Tuning a nanobody against a bacilliredoxin

The target was a bacterial protein of the BrxA/BrxB bacilliredoxin family. Its binding site combined several loops with the helices beside them, and the binder was a 126-residue nanobody.

Target sequence: MQTFRYNPMAVQPMREELTRLGFEELLTPDDVDRALDEPRGTLLMVVNSVCGCSAGAARPGVRLALQHATRPDRLVTVFAGMEVDATDRARSRFTGYAPSSPQIALFKNGQLVHMLERGDIQGRSADAVAVELRSAFDKHCGPVAVG

Starting nanobody: QVQLQESGGGLVQAGGSLRLSCAASGSSISDYAMGWYRQAPGKEREFVAGIPDVGLTAYADSVKGRFTISRDNAKNTVYLQMNSLKPEDTAVYYCAVDRNDPFEDTKYLDSPSVYWGQGTQVTVSS

Folding the sequences together gives this model.
């Protein structure tokens, strides 16, 4: 039995906080598979949500982090509580992590390399989230070639 | 850690109303989403209503327009106002908090992050 969706017009501004930054919304499990099955490069996935720590820390933290010179090649997002099946598919790829809202996952060459779960975001400022994300970007998204 | 206690259930005639309360202790609920769930005999527990820490509420289609979830963070309490009750609303009603906040999908209700109340019986007679 599926839990349920918020009013689409009410969540639209929250979606736009990310799409304005160049995030592609993944609306179906197939969309998620196409994004995550790419074997090369870096991809940042945000599990967007209506909760206060998503609004106050996760989305603004991502915005600040993306001002950094080093950043992921692709930006994608799923919306928890709206695209339930796409969100479930994305979470199936977060090996070793329980579902949480929000989540911010960094993939490198198809492998999960960094995760911020709700517990890593809740109670922190947008600036603190941004510092952690920029550090992850420097570590994984830089010009360092790996054989 | 957090403990949840439901109250306000009982026997009511079809078309009647009840107000359920869920008092939390041990931790503040102000930063977490809360939900109401119900389980009728022989059925799986199902989502009824959810209220995030801020903003929007969500409802199962079967109760939309009849039930209202609300919260009072100062009293560390969540409410479910149930109007126009039908016999099919008969169930044990549980409140829950999920420390990871994925309450929108019932497949995660067995997670150790979810804390449940003891439940309160609602019986709607025809």
């Amino acid at each position: 039995m599926q839990t349920f969706r918020y009013n689409p017009m009410a969540v639209q501004p929250m979606r736009e906080e990310l799409t304005r930054l160049g995030f592609e919304e993944l609306l179906t499990p197939d969309d998620v598979d196409r994004a995550l099955d790419e074997p090369r490069g870096t991809l940042l996935m945000v599990v967007n949500s209506v909760c206060g720590c998503s609004a106050g820390a996760a989305r603004p933290g991502v915005r600040l982090a993306l001002q950094h010179a080093t950043r992921p090649d692709r930006l994608v997002t799923v919306f928890a509580g709206m695209e339930v099946d796409a969100t479930d598919r994305a979470r199936s790829r977060f090996t070793g992590y329980a579902p949480s809202s929000p989540q911010i996952a960094l993939f490198k060459n198809g492998q999960l390399v960094h995760m911020l779960e709700r517990g890593d975001i809740q109670g922190r400022s947008a600036d603190a989230v941004a510092v952690e994300l920029r550090s992850a970007f420097d570590k994984h998204c830089g010009p360092v070639a790996v054989g | 850690q957090v403990q949840l206690q439901e109250s306000g259930g009982g026997l009511v005639q079809a078309g009647g109303s009840l107000r359920l309360s869920c008092a939390a202790s041990g931790s503040s609920i102000s930063d977490y989403a809360m939900g109401w769930y119900r389980q009728a005999p022989g059925k799986e527990r199902e989502f009824v209503a959810g209220i995030p820490d801020v903003g929007l509420t969500a409802y199962a289609d079967s109760v939309k327009g009849r039930f209202t979830i609300s919260r009072d963070n100062a009293k560390n309490t969540v409410y479910l106002q149930m109007n126009s009750l039908k016999p099919e609303d008969t169930a044990v009603y549980y409140c829950a908090v999920d420390r990871n906040d994925p309450f929108e999908d019932t497949k995660y209700l067995d997670s150790p992050s979810v804390y449940w109340g003891q439940g309160t019986q609602v019986t709607v007679s025809s």

Residues are numbered sequentially along each chain, not by an antibody scheme. All structures and binding effects here were computed and are not experimental findings.

In the starting model, the nanobody's CDR2 lay against target Y6, A10 and V50 to G52. CDR3 reached target T3, A80, G81, V84, D88, P99 to S101 and R118, while CDR1 met target R118 and Q122. Each round made replacements in the parent, meaning the best design so far, and was compared with it.

Round 1 combined D53P and L56I in CDR2. D53 had touched target C51 and hydrogen-bonded to the backbone of target G52, while L56 rested against target Y6, A10 and V50. The variant was predicted to bind far worse and was dropped. It could not be placed reliably on the target. Proline lacks aspartate's hydrogen-bonding side chain and constrains a loop, but this round could not separate the two replacements.

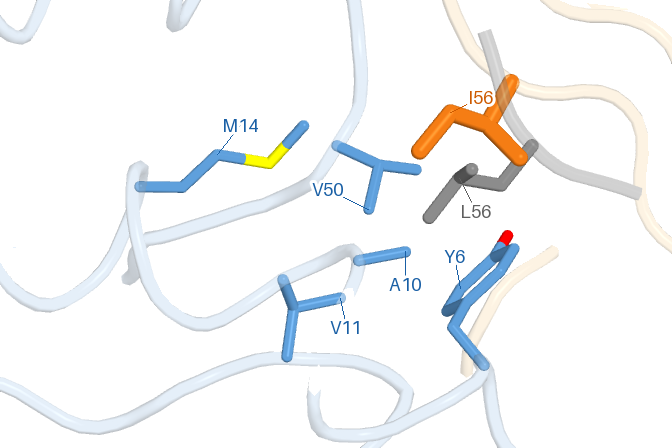
L56I with target Y6, A10, V11, M14 and V50; in close-ups the old side chain is gray, the new one orange and the target's residues blue. These views use one predicted model apiece and draw its polar contacts as dashes; the text follows the consensus of the predictions, so the two can differ.

Round 2 paired Y32H in CDR1, where tyrosine had contacted target Q122, with L56Y at the leucine beside target Y6, A10 and V50. The predicted effect was negative, so the parent stayed. The binding geometry was uncertain. A tyrosine ring may have been too bulky for the leucine's place, although the histidine could also have been responsible.

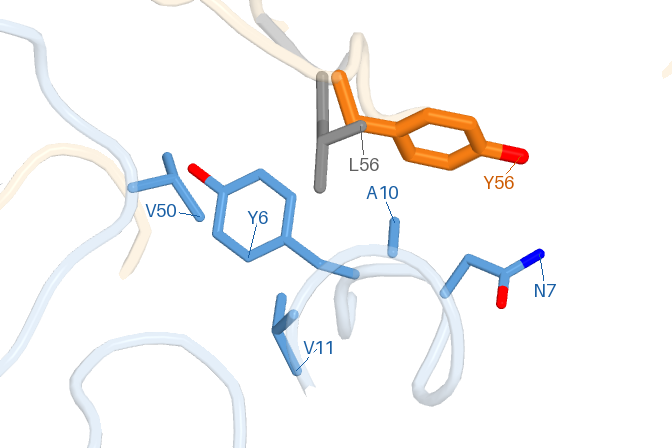
L56Y with target Y6, N7, A10, V11 and V50.

Round 3 tried D105T in CDR3, where aspartate touched target V84 and sat near the like charge of target D88. The replacement was predicted to be tolerated, without gain, and was not kept. Threonine only grazed target R5 and V84, so any relief from repulsion may have been offset by looser contact.

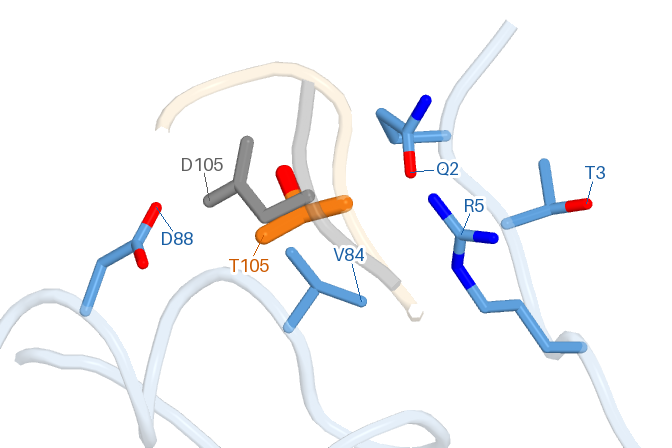
D105T with target Q2, T3, R5, V84 and D88.

Round 4 made N100Y in CDR3. The asparagine had hydrogen-bonded to the backbone of target P99, touched target S100 and shared a backbone hydrogen bond with target S101. This variant was expected to be a weaker binder and was set aside. No dependable model of its complex emerged. A large ring probably could not stand in for a small amide fitted against the target's backbone.

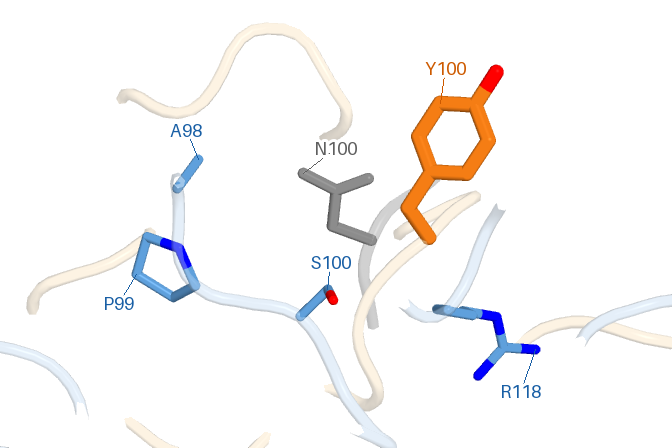
N100Y with target A98, P99, S100 and R118.

Round 5 combined D31E in CDR1 with T57D in CDR2. D31 had formed a backbone hydrogen bond to target R118, and T57 had brushed target Y6. Predicted binding was about the same, and neither replacement was retained. E31 kept the backbone bond and added a hydrogen bond to target Q122, while D57 had no consistent contact. An extra hydrogen bond thus did not guarantee progress.

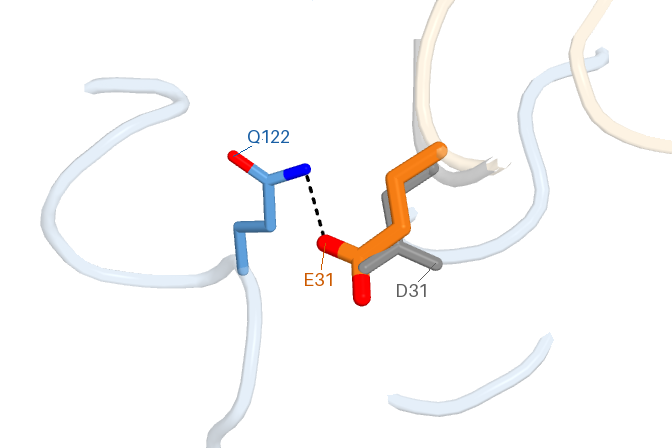
D31E with target Q122.

Round 6 introduced D31S, at the residue whose backbone bonded to target R118, and T106S, at a CDR3 residue touching target T3. The pair was predicted to be advantageous, and this variant became the parent. S31 preserved the backbone bond, S106 made no lasting contact, and the binder's Y108 now reached target R91. Smaller side chains may have let the loops settle better, but neither replacement could be credited alone.

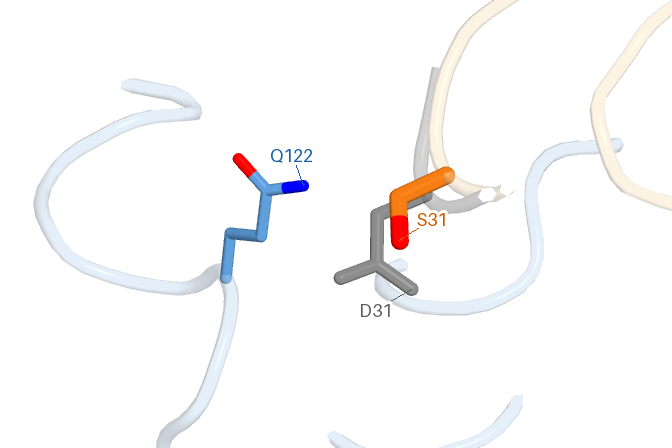
D31S with target Q122.

Round 7 tested L56R with Y108L. L56 had lain against target Y6, A10 and V50; Y108, in CDR3, had hydrogen-bonded to target D88 and touched target R91 and P99. The predicted effect was strongly negative, and the variant was discarded. Its position on the target was unresolved. Arginine brought charge to a largely nonpolar patch and leucine lacked tyrosine's hydroxyl, so either could have contributed.

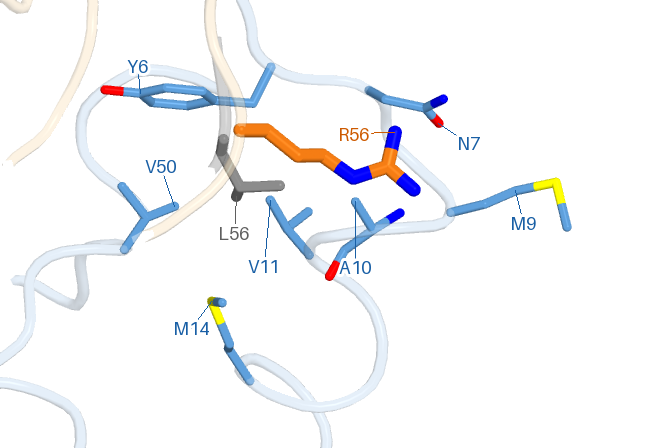
L56R, overlaid on the parent's pose, with target Y6, N7, M9, A10, V11, M14 and V50.

Round 8 made V54I in CDR2, where valine had only skimmed target V50, C51 and G52. The predicted effect was neutral, leaving the parent in place. Isoleucine made firmer contact with target V50, but its extra carbon apparently added little at this peripheral position.

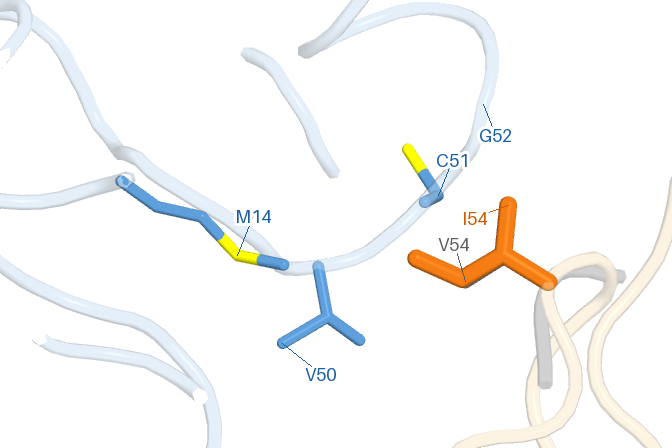
V54I with target M14, V50, C51 and G52.

Round 9 tried S31G at the serine bonded through its backbone to target R118. The variant was predicted to bind worse and was not adopted. Glycine kept that bond, so the contacts did not explain the loss. Greater flexibility in CDR1 was one possible cause.

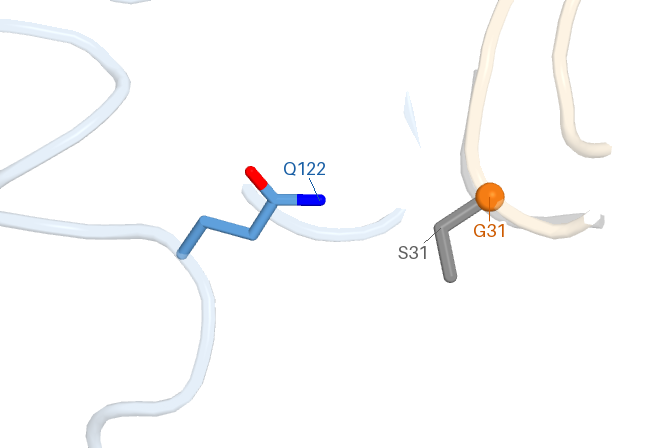
S31G with target Q122.

Round 10 made P52A in CDR2, where proline had pressed against target Y6 and V50. The result was expected to be a stronger binder and became the new parent. Alanine touched only target Y6. Elsewhere, the binder's Y32 gained contact with target R118, and its Y108 left target R91. A smaller, less constrained residue may have let CDR2 seat more comfortably.

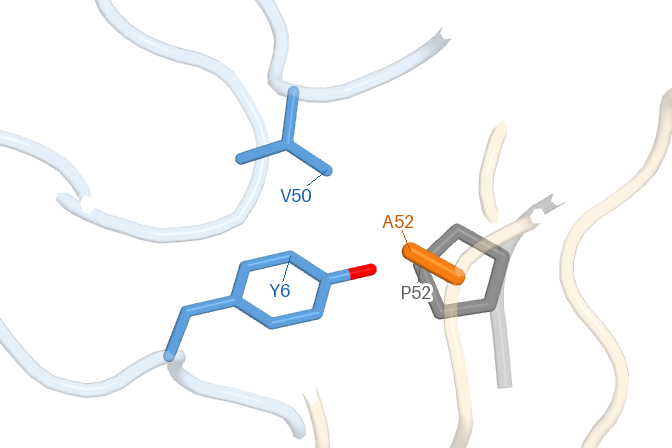
P52A with target Y6 and V50.

Round 11 combined A52I and L56V. The alanine had touched target Y6, and the leucine target Y6, A10 and V50. Together the replacements were predicted to be severely damaging, and the parent stood. I52 reached target Y6 and V50, whereas V56 kept only Y6. In CDR3, F103 lost contact with target F4, and E104 lost a hydrogen bond to target Y6. Crowding at 52, insufficient reach at 56, or both may have shifted the interface.

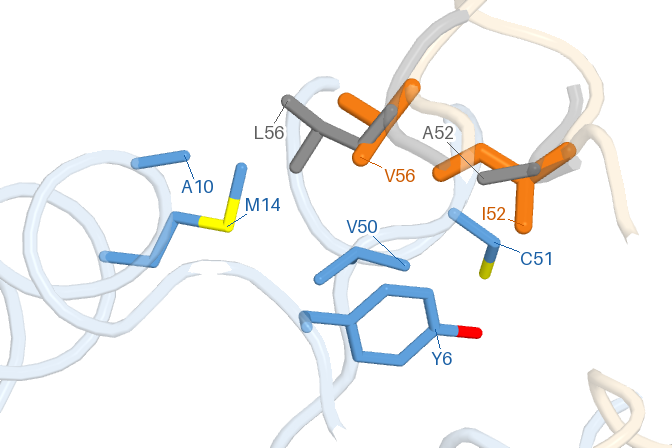
L56V and A52I with target Y6, A10, M14, V50 and C51.

Round 12 tested P102I in CDR3, where proline by then contacted target S101. The predicted effect was positive, and the variant took over as parent. Isoleucine lay against target P99 and S100. The binder's R99 gained a backbone hydrogen bond to target R118, and its D101 settled against target S101. Its E104 traded target Y6 for A80, and its Y32 left target R118. A larger nonpolar side chain on a freer backbone probably fitted this target loop better.

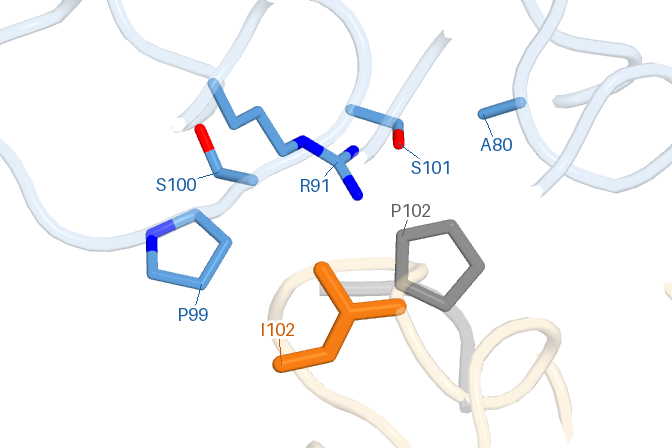
P102I with target A80, R91, P99, S100 and S101.

Round 13 tried L56I alone, again at the leucine facing target Y6, A10 and V50. Binding was predicted to be essentially unchanged, so leucine stayed. Isoleucine kept those contacts and added target M14. The binder's T57 gained a backbone hydrogen bond with target N7, while its N100 lost the bond to target P99. This tolerance pointed toward D53P as the problem in round 1, though the parent had changed since then.

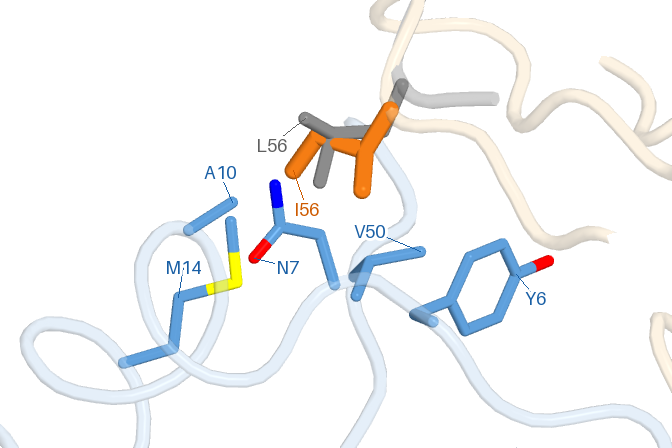
L56I with target Y6, N7, A10, M14 and V50.

Round 14 made A52P, restoring proline where alanine touched target Y6. This variant was expected to be a much weaker binder and was abandoned. Proline contacted target V50 instead of Y6, and the binder's F103 lost target F4. As in round 10, the comparison suggested that a small residue at 52 allowed a better fit.

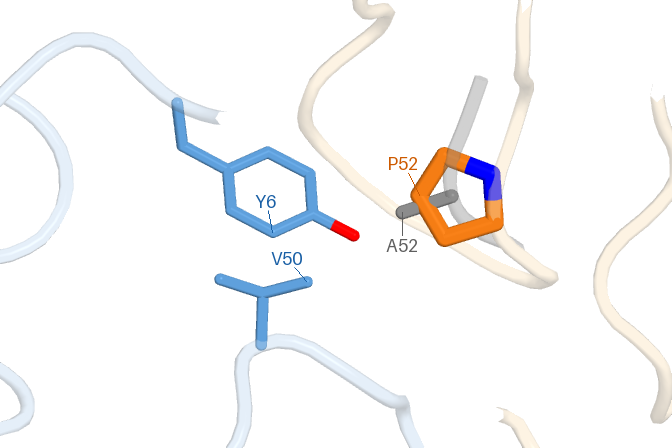
A52P with target Y6 and V50.

Round 15 tested E104V in CDR3, where glutamate lay against target F4, A80 and G81. The replacement was predicted to be tolerated but no better, and it was not carried forward. Valine kept contact with target F4 and G81, suggesting that the charge was dispensable here.

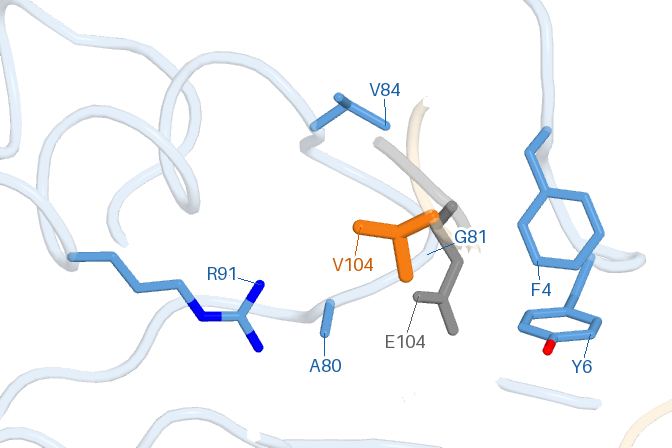
E104V with target F4, Y6, A80, G81, V84 and R91.

Round 16 made Y108G, removing a side chain that hydrogen-bonded to target D88 and rested on target P99. The variant was predicted to bind worse, so tyrosine remained. Glycine no longer engaged the target. The binder's D101, E104 and D105 also lost contacts, despite gains around target R118 and Q122. The tyrosine probably both gripped the target and steadied CDR3.

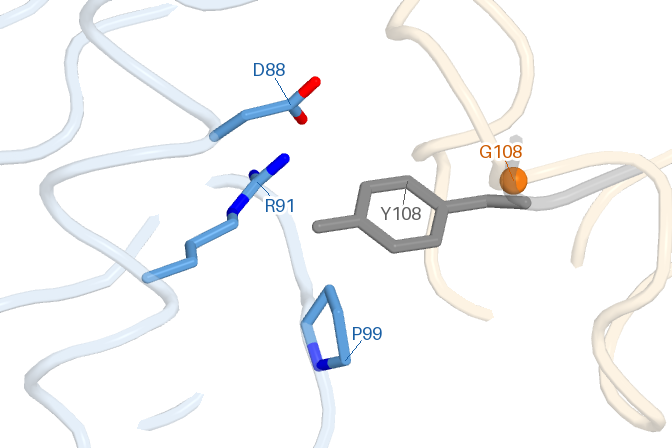
Y108G with target D88, R91 and P99.

Round 17 tried D105S at the aspartate near target V84 and D88. The predicted effect was again neutral, and the parent was kept. Serine hydrogen-bonded to target D88, but the binder's K107 lost its salt bridge to that residue. As with threonine, removing the like charge brought no net gain, perhaps because one interaction displaced another.

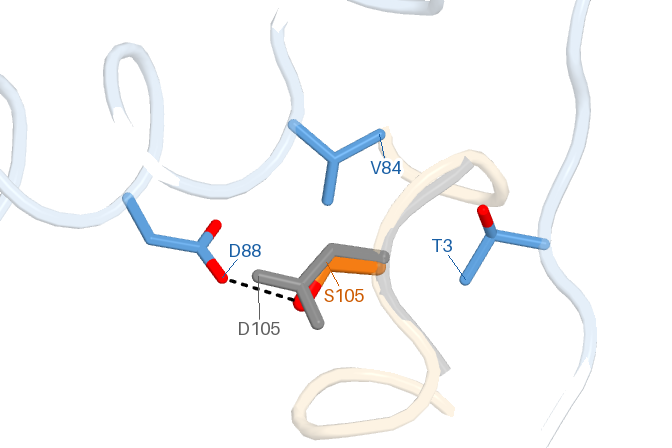
D105S with target T3, V84 and D88.

The best design, from round 12, carried D31S, P52A, P102I and T106S. It was predicted to bind far better than the starting nanobody, with a confidently modelled interface.

Final nanobody: QVQLQESGGGLVQAGGSLRLSCAASGSSISSYAMGWYRQAPGKEREFVAGIADVGLTAYADSVKGRFTISRDNAKNTVYLQMNSLKPEDTAVYYCAVDRNDIFEDSKYLDSPSVYWGQGTQVTVSS

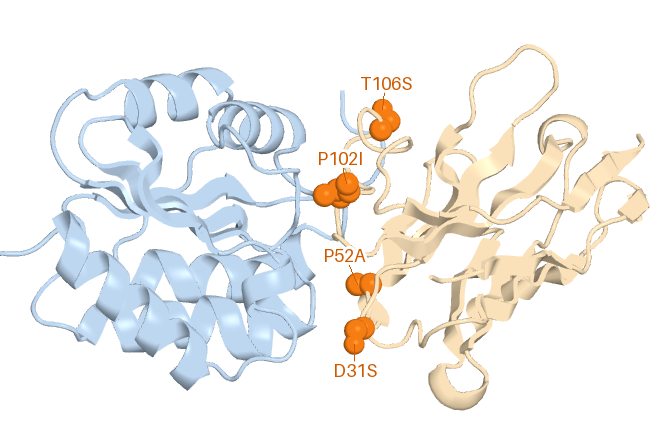
The final complex, with the target pale blue, the binder pale orange and side chains that differ from the start as orange spheres.

In CDR2, the predictions favored a small alanine at 52 against target Y6, and leucine or isoleucine at 56 against target Y6, A10 and V50. They favored keeping D53 beside target C51 and G52. In CDR3, they favored asparagine at 100 and isoleucine at 102 along target P99 to S101, with tyrosine at 108 bridging target D88 and P99. The binder's F47, A58 and F103 covered target F4, and its K107 paired with target D88, though none of these was varied. Target R118 was held by backbone bonds from the binder's S31 and R99, with serine preferred to glycine at 31.

Binder positions 54, 104 and 105 accepted the replacements tried, without predicted benefit. The predictions argued against proline at 52, tyrosine at 100 and glycine at 31 or 108. Proline at 53, isoleucine at 52, and tyrosine, arginine or valine at 56 also looked risky, although each was tested only alongside another replacement.